The target was major strawberry allergen Fra a 1-2-like, from Malania oleifera.

Target sequence: MGVMRYSQENTSPVPPARFYRALIRDAHKLVPKLLPAATKSIEILQRVGGAHGTILLICFSDGKQAKHRFDAMDDEKYVCRYTLIEGEVLKSGIESIVYETKFEALADGGSICKRTVEVNATLGAEIQEEEIKASNERAEQLYKAVEAYLLENLTAYA

Starting nanobody (VHH), numbered sequentially along the chain: QVQLVESGGGLVQTGGSLRLSCAASGRSLSLYSMGWFRQAPGKEREFVSSISSSGNIEFYANSVKGRFTISRDNAKNTVYLQMNSLKAEDTAVYYCAATDKSSTRLFTEEYFDYWGQGTQVTVSS

The two are predicted to dock like this:
């Protein structure tokens, strides 16, 4: 048993509260609008009033699906942690994938976004760097799309 | 080709910390994924942690997750293992290893071609 961990950081002139609200809190509405070629819909399957237990169904435009369960959501610290509980990537010795996104303020009024992905797998599992790069590129595309929207719509999520 | 020398081992109490270093010579570490393995007396050598050549992908055995952190500094041609919250079962000889192969199996000993001589870590109660 082992864990693979990868991380990425992005900076933006957008304040952390605005970015967190758009990318984390309102993602189920905003993401399909901004990236319709990739994401058809995001549905709330199980609403839990609070930080954990809420389950989202992500329907991709290619017909594939995934389910995320929120493990923690902290609106004061702009942190979200969630687990992929269903999806095609959960195969071949991959037991779980846990995501964390955190926004922190920069002195100039912008934000830094820290993303961490932890893949829990058997030691015999094959994890190709190309698959990790592709996943990271999709997350980057989403981040940039939300950033562009917020920069073009200065009062959104204010 | 690449030669690896570990340092930073020693005696430390339970709950303490150590930082291991693995200095490389002969070749630039930027071409290599790097790993740490350990062998306790009477046991087979086991995977501890590894890091991709880019530095963006880190692997950890579950026994060290949350306590150990691997990092690399390609400018200094060195890889590090920060070991915190040490336990008696962490007592072992720690080996640094390198591979220029793809990173599909960075926790498999057979995947690594180049090895250091090891450094002893002893955790006492």
């Amino acid at each position: 048993m082992g864990v693979m961990r990868y991380s990425q950081e992005n900076t933006s002139p957008v304040p952390p509260a605005r970015f967190y609200r758009a990318l984390i809190r309102d993602a189920h509405k905003l993401v399909p609008k901004l990236l319709p070629a990739a994401t058809k819909s995001i549905e709330i399957l199980q609403r839990v009033g609070g930080a954990h237990g809420t389950i989202l169904l992500i329907c991709f435009s290619d017909g594939k699906q995934a389910k995320h369960r929120f493990d923690a959501m902290d609106d004061e610290k702009y942190v979200c942690r969630y687990t992929l509980i269903e999806g095609e990537v959960l195969k071949s010795g991959i037991e779980s994938i846990v995501y964390e996104t955190k926004f922190e303020a920069l002195a100039d009024g912008g934000s830094i976004c820290k993303r961490t992905v932890e893949v829990n797998a058997t030691l015999g599992a094959e994890i190709q760097e190309e698959e990790i790069k592709a996943s990271n590129e999709r997350a980057e595309q989403l981040y940039k799309a939300v950033e562009a929207y917020l920069l073009e719509n200065l009062t959104a999520y204010a | 080709q690449v030669q690896l020398v570990e340092s930073g081992g020693g005696l430390v109490q339970t709950g303490g910390s150590l930082r291991l270093s693995c200095a490389a010579s002969g070749r630039s570490l930027s071409l290599y994924s790097m790993g740490w393995f350990r062998q306790a007396p009477g046991k087979e050598r086991e995977f501890v942690s590894s890091i991709s050549s880019s530095g963006n992908i880190e692997f950890y055995a579950n026994s060290v997750k949350g306590r150990f952190t691997i990092s690399r500094d390609n400018a200094k041609n060195t890889v590090y293992l920060q070991m915190n919250s040490l336990k008696a079962e962490d007592t072992a000889v720690y080996y640094c290893a390198a591979t220029d192969k793809s990173s599909t199996r960075l926790f498999t000993e057979e995947y690594f071609d180049y090895w250091g001589q090891g450094t002893q870590v002893t955790v006492s109660s």

All structures, and every verdict on whether a change strengthened, weakened or maintained binding, came from computation rather than measurement.

## Design 1: S103G+T104G

In the binder's CDR3, S103 hydrogen-bonded to target E129, while T104 lay against target I127 and made a backbone hydrogen bond with it. With glycine at both positions, predicted binding was about unchanged, and the starting nanobody remained the parent sequence. The glycines only grazed target residues I127 to E129, and binder R105 lost its packing on target E126. These loop contacts apparently contributed little at this stage.

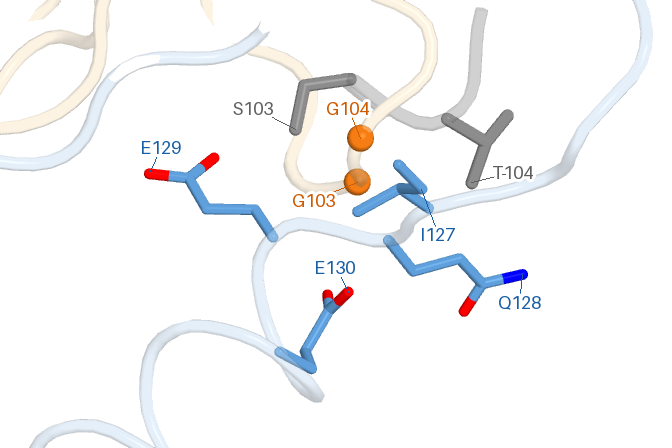
S103G+T104G near target I127, Q128, E129 and E130, with old side chains in gray, new ones in orange and target residues in blue. In every panel, a dashed line is a polar contact in that particular model; some don't hold up in repeat predictions, and the text doesn't count them.

## Design 2: E58G+F107W

E58 in CDR2 held target R5 through both backbone hydrogen bonding and a salt bridge, and F107 in CDR3 rested on target L123. The design was predicted to bind worse and was dropped. No reliable complex emerged. Glycine cannot form a salt bridge and makes the backbone more flexible, although the bulkier tryptophan may also have been responsible.

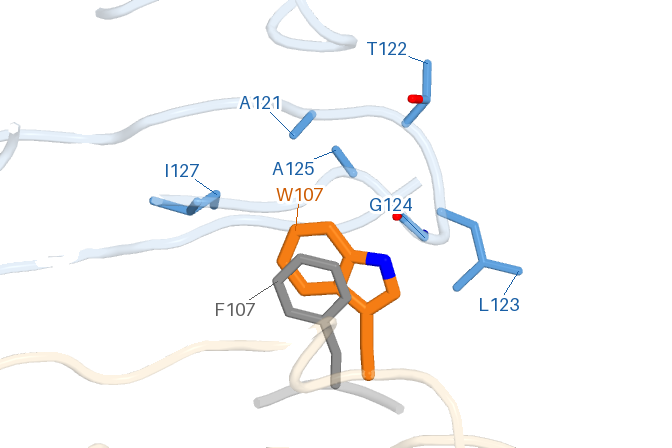
F107W beside target residues A121 to A125 and I127.

## Design 3: F59Y+T108D

The ring of F59 in CDR2 sat against target M4, whereas T108 in CDR3 only brushed target L123. These mutations were expected to reduce affinity, so the parent sequence stayed. The binder's placement was too uncertain to assign contacts. Both mutations added polarity near hydrophobic side chains, where shedding water may have gone uncompensated.

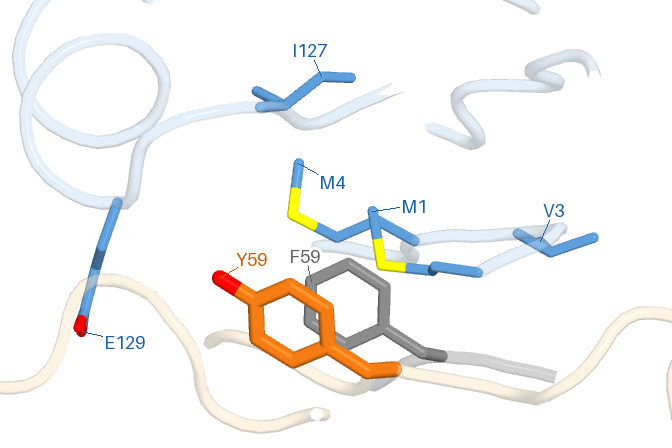
F59Y with target M1, V3, M4, I127 and E129.

## Design 4: S54I+N56Q

Within CDR2, S54 had no consistent contact, and N56 skimmed target R5, Y6 and S7. The design was level with the parent sequence by the score and was not adopted. I54 just reached target E129, and Q56 lightly touched target R5. Both seemed too peripheral in this pose to matter much.

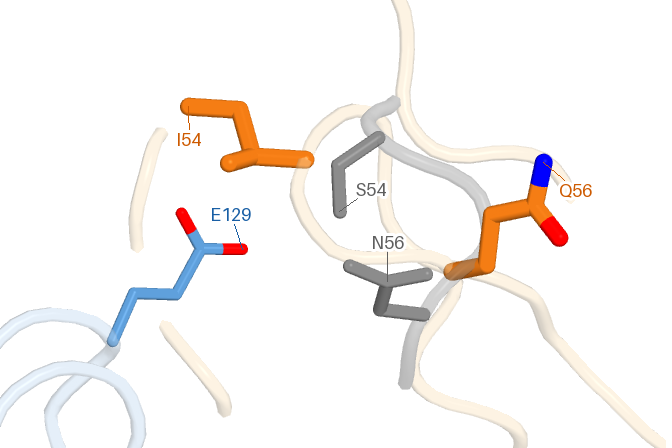
S54I+N56Q with target E129.

## Design 5: E58W+S103K

Tryptophan replaced E58, the partner of target R5, and lysine replaced S103, which hydrogen-bonded to target E129. Predicted binding was far worse, and both mutations were discarded. The complex could not be modelled with confidence. Lysine might in principle have paired with target E129, but any such benefit was probably outweighed by putting a large, uncharged ring where the salt bridge had been.

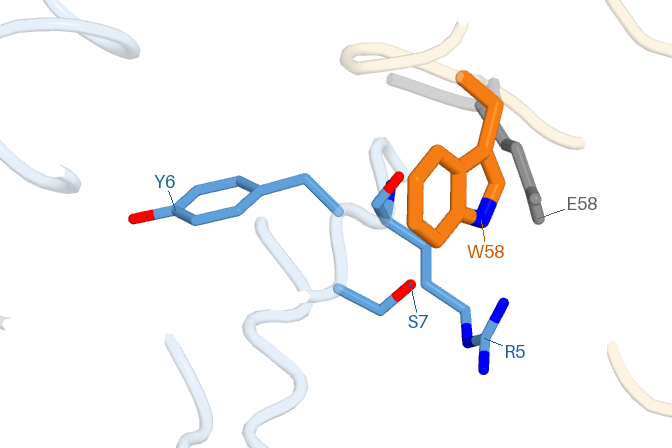
E58W, laid onto the parent's pose, beside target R5, Y6 and S7.

## Design 6: I57V+F107Y

I57 in CDR2 nestled against target M4 and Y6, and F107 in CDR3 against target L123. This design was predicted to bind better and became the parent sequence.

V57 kept both partners with one carbon fewer, while Y107 now packed on target M1. Binder K65 lost its salt bridge to target E118, and binder R105 lost its packing on target E126. A better fit around the target's N-terminus may have outweighed those losses, but neither mutation could be credited alone.

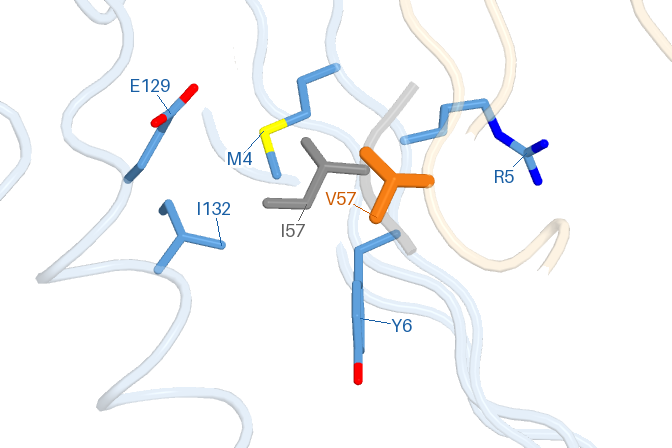
I57V among target M4, R5, Y6, E129 and I132.

## Design 7: D100T+D113A

Neither of these CDR3 aspartates made a lasting contact with the target. Replacing them was expected to enhance affinity, and both mutations were carried into the new parent sequence.

T100 and A113 also stayed clear of the target, but binder framework residue Y60 gained a backbone hydrogen bond with target G2. The effect was presumably indirect: removing two negative charges may have changed the loop's shape or eased repulsion from the target's acidic residues.

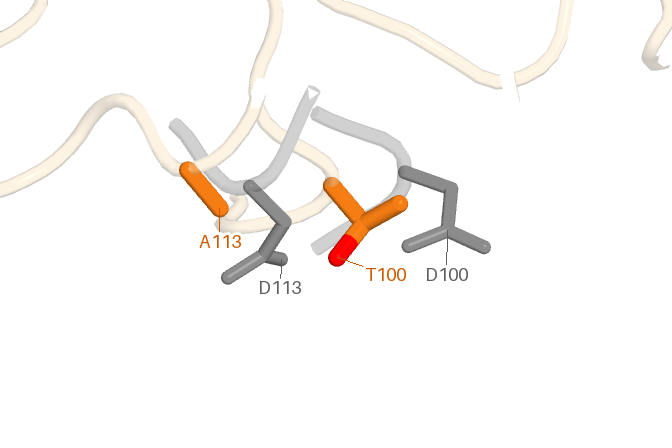
D100T+D113A, with no target residue close enough to be drawn.

## Design 8: S33A+S102D

S33 in CDR1 and S102 in CDR3 both lacked a steady partner on the target. The design was inferior by the score and was set aside. Neither new residue engaged the target, so the contacts did not explain the result.

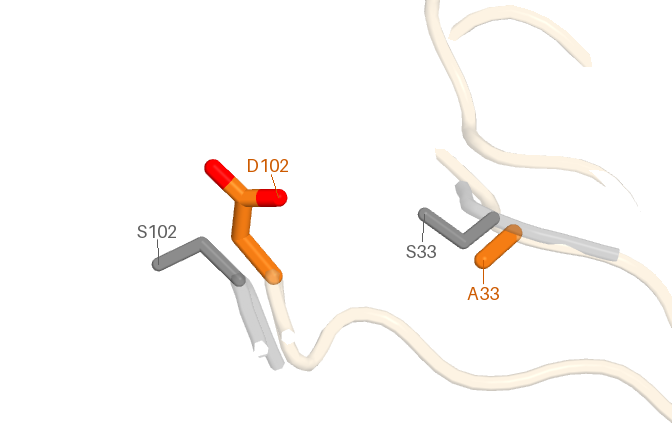
S33A+S102D, with no target residue near enough to show.

## Design 9: S103E+R105K

In the current parent's CDR3, S103 no longer had a stable contact, while R105 lay against target E126 and formed a salt bridge with it. The double mutant was predicted to bind better and took over as the parent sequence.

K105 preserved the salt bridge and added a hydrogen bond involving the backbone to target E129, which E103 merely grazed. The slimmer lysine may have let the loop settle closer while retaining its positive charge, though a contribution from E103 could not be excluded.

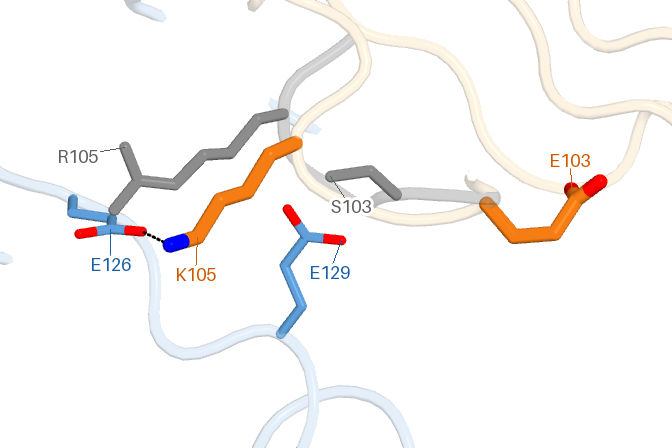
S103E+R105K next to target E126 and E129.

## Design 10: V57P+T104Y

V57 packed on target M4 and Y6, and T104 by now leaned on target E129. A large drop in affinity was predicted, and the parent sequence was retained.

Both new residues kept those partners, but their neighbors suffered. Binder N56 traded a backbone hydrogen bond with target S7 for packing on target Y6 and S7, and binder F59 lost target M1 and E129. Proline, with its constrained backbone, probably disturbed the pairing with the target's strand, and tyrosine may have added crowding.

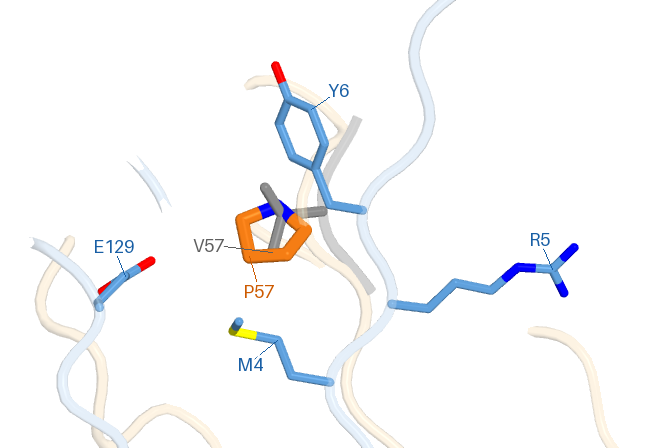
V57P with target M4, R5, Y6 and E129.

## Design 11: F59L+T104Y

F59 spanned target M1, M4 and E129, sharing the last with binder T104. The design was far inferior by the score and was not kept. L59 reached only the two methionines, and Y104 scarcely met target E129. The results suggested that a phenyl ring and a compact threonine fitted around this helix residue better than their replacements did.

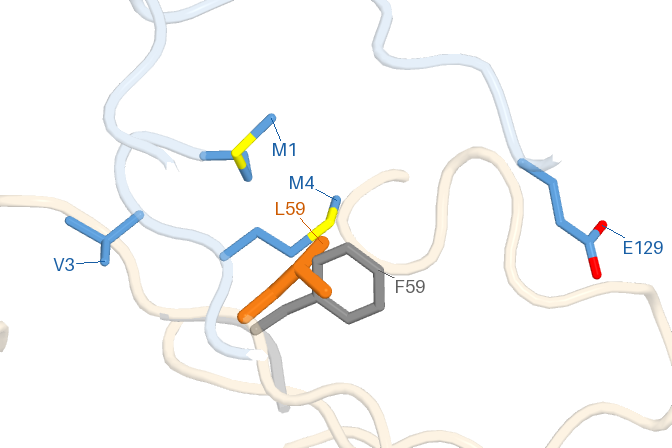
F59L facing target M1, V3, M4 and E129.

## Design 12: N56V+K105Y

N56 was paired through its backbone with target S7, while K105 made the salt bridge to target E126 and the hydrogen bond to target E129. Binding was predicted to be far worse, leaving the parent sequence in place. No dependable pose was found. Tyrosine removed the positive charge facing an acidic patch, a plausible cause, but the branched valine could also have strained CDR2.

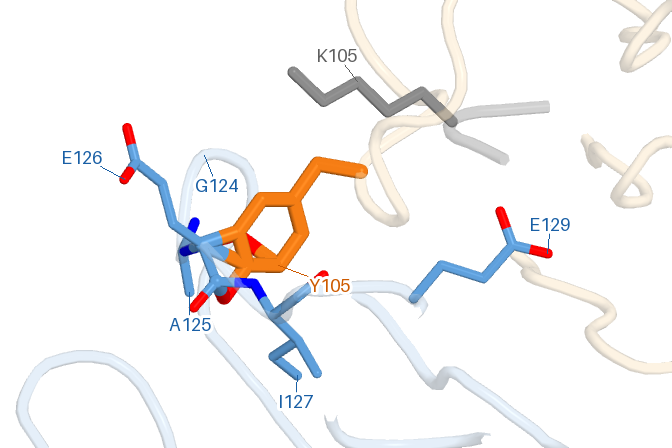
K105Y alongside target G124, A125, E126, I127 and E129.

## Design 13: E58K+F59L

These adjacent CDR2 residues covered much of the site, with E58 bound to target R5 and F59 to target M1, M4 and E129. The mutations were expected to reduce affinity sharply and were rejected. The binder had no convincing placement. Lysine would have set a positive charge against the target's arginine, probably compounding the loss of the aromatic ring.

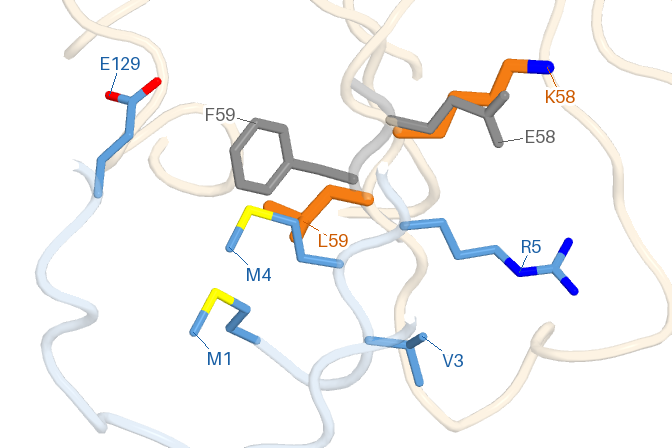
E58K+F59L near target M1, V3, M4, R5 and E129.

## Design 14: F59Y+T104I

F59 touched target M1, M4 and E129, and the hydroxyl-bearing T104 also touched target E129. This design was predicted to bind worse, so the parent sequence stood.

Y59 kept target M4 and E129 and even hydrogen-bonded to the latter, but it lost target M1. I104 still packed on target E129. The extra hydrogen bond may not have repaid the lost methionine contact or the cost of a more hydrophobic neighbor for the glutamate.

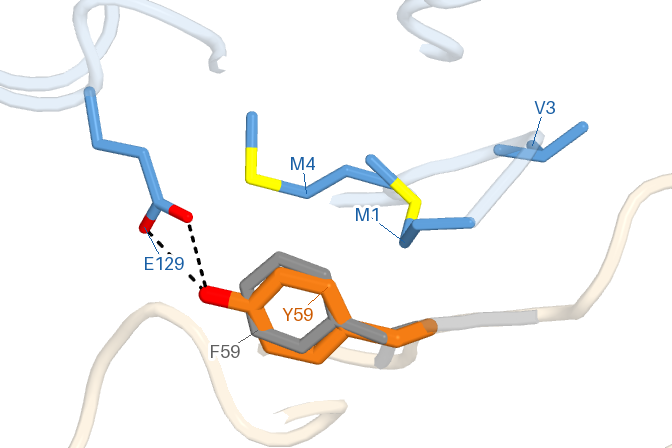
F59Y with target M1, V3, M4 and E129.

## Design 15: N56L+E58D

N56 and E58 made backbone hydrogen bonds with target S7 and R5, respectively, and E58 also supplied the salt bridge. By the score the design was far inferior, and it went no further.

All of these interactions survived, and D58 additionally packed on target R5, so the contacts offered no clear explanation. The shorter aspartate may have imposed a poorer geometry, or leucine may have suited the loop less well than asparagine.

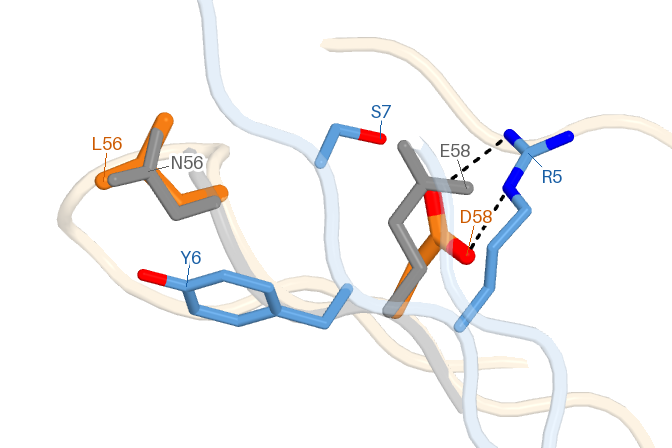
N56L+E58D along target R5, Y6 and S7.

## Design 16: S33A+Y107M

S33 remained without a steady contact, while Y107 rested on target M1. Affinity was expected to fall, and neither mutation was retained.

A33 still made no stable contact, but the binder shifted, with M107 lying on target G2 and L123. Binder N62 picked up packing and backbone hydrogen bonding with target M1, whereas binder N56 lost its bond to target S7 and binder F59 lost target M1 and E129. The tyrosine may have helped hold the pose, although S33A had also appeared in the unfavorable design 8.

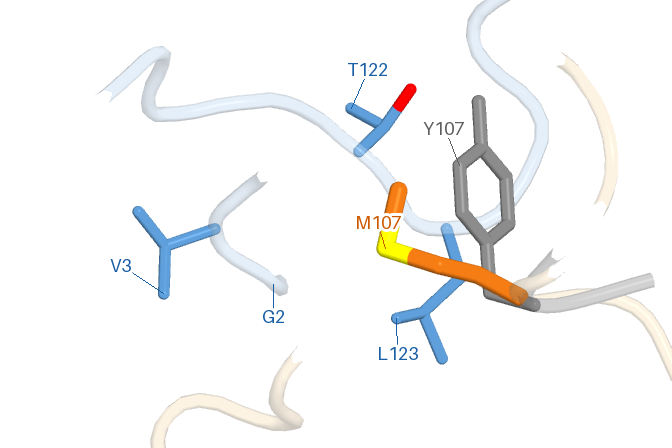
Y107M near target G2, V3, T122 and L123, with the old binder laid onto the new pose.

## Design 17: E58M+T104S

E58 was the charged partner of target R5, and T104 sat against target E129. The design was predicted to bind far worse and was abandoned. Its modelled pose was too uncertain to interpret. Methionine offered length without charge, so the missing salt bridge was a likely cause, perhaps aggravated by the loss of threonine's methyl group.

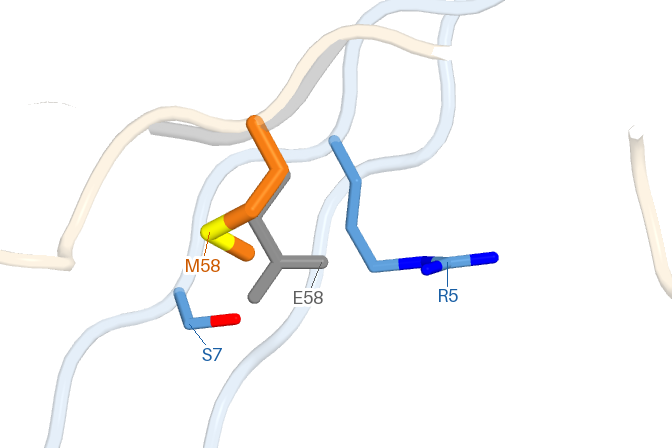
E58M, laid onto the parent's pose, beside target R5 and S7.

## Design 18: E58D+T104G

These mutations shortened the acid facing target R5 and removed the side chain resting on target E129. They were expected to reduce affinity greatly, and the parent sequence was kept.

D58 again held target R5, and G104 made a backbone hydrogen bond to target E129. However, binder F59 and K105 both lost their contacts with that glutamate. Glycine had been tolerated in design 1, so either aspartate was mainly responsible or T104 had become more important in the later pose.

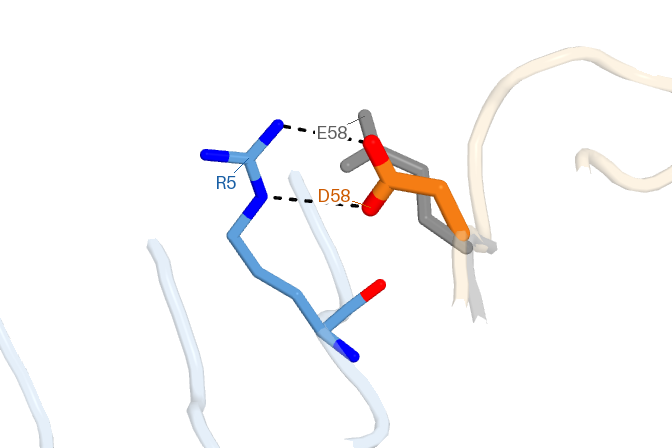
E58D opposite target R5.

## What the predictions favored

The best was design 9, carrying I57V+D100T+S103E+R105K+F107Y+D113A. It was predicted to bind far better than the starting nanobody, with moderate confidence in its interface.

Final sequence: QVQLVESGGGLVQTGGSLRLSCAASGRSLSLYSMGWFRQAPGKEREFVSSISSSGNVEFYANSVKGRFTISRDNAKNTVYLQMNSLKAEDTAVYYCAATTKSETKLYTEEYFAYWGQGTQVTVSS

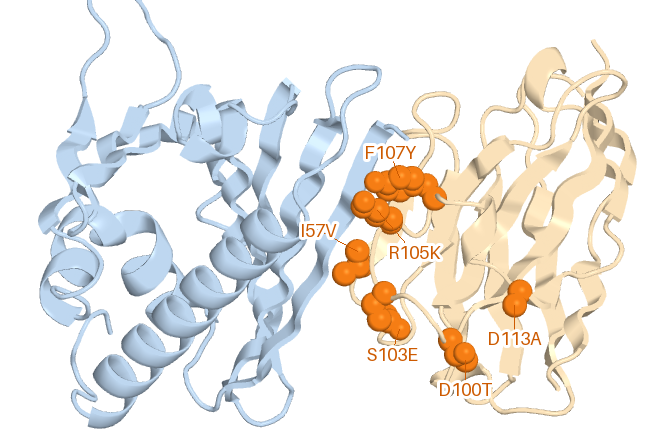
The final complex, with the target in pale blue, the binder in pale orange and side chains that differ from the start as orange spheres.

The predictions favored a binder that paired with the target's N-terminal strand, using the backbones of N56, E58 and Y60 against target S7, R5, V3 and G2. Along that strand, they favored a small, branched hydrophobic residue at binder position 57 for target M4 and Y6, glutamate at 58 for target R5, and phenylalanine at 59 to span target M1, M4 and E129. The framework helped, with Y60 and K65 on target V3 and N62 on target G2.

In CDR3, the preferred combination was a compact threonine at 104 against target E129, a positively charged lysine at 105 for target E126 and E129, and tyrosine at 107 over target M1. Replacing the aspartates at 100 and 113 was also favorable, despite their lack of direct contact.

Mutations came in pairs, so these individual preferences remained inferences. The predictions argued most consistently against replacing binder E58, even with aspartate. They also disfavored designs with proline at 57, leucine or tyrosine at 59, hydrophobic residues at 56, larger side chains at 104, no positive charge at 105, tryptophan or methionine at 107, or alanine at 33.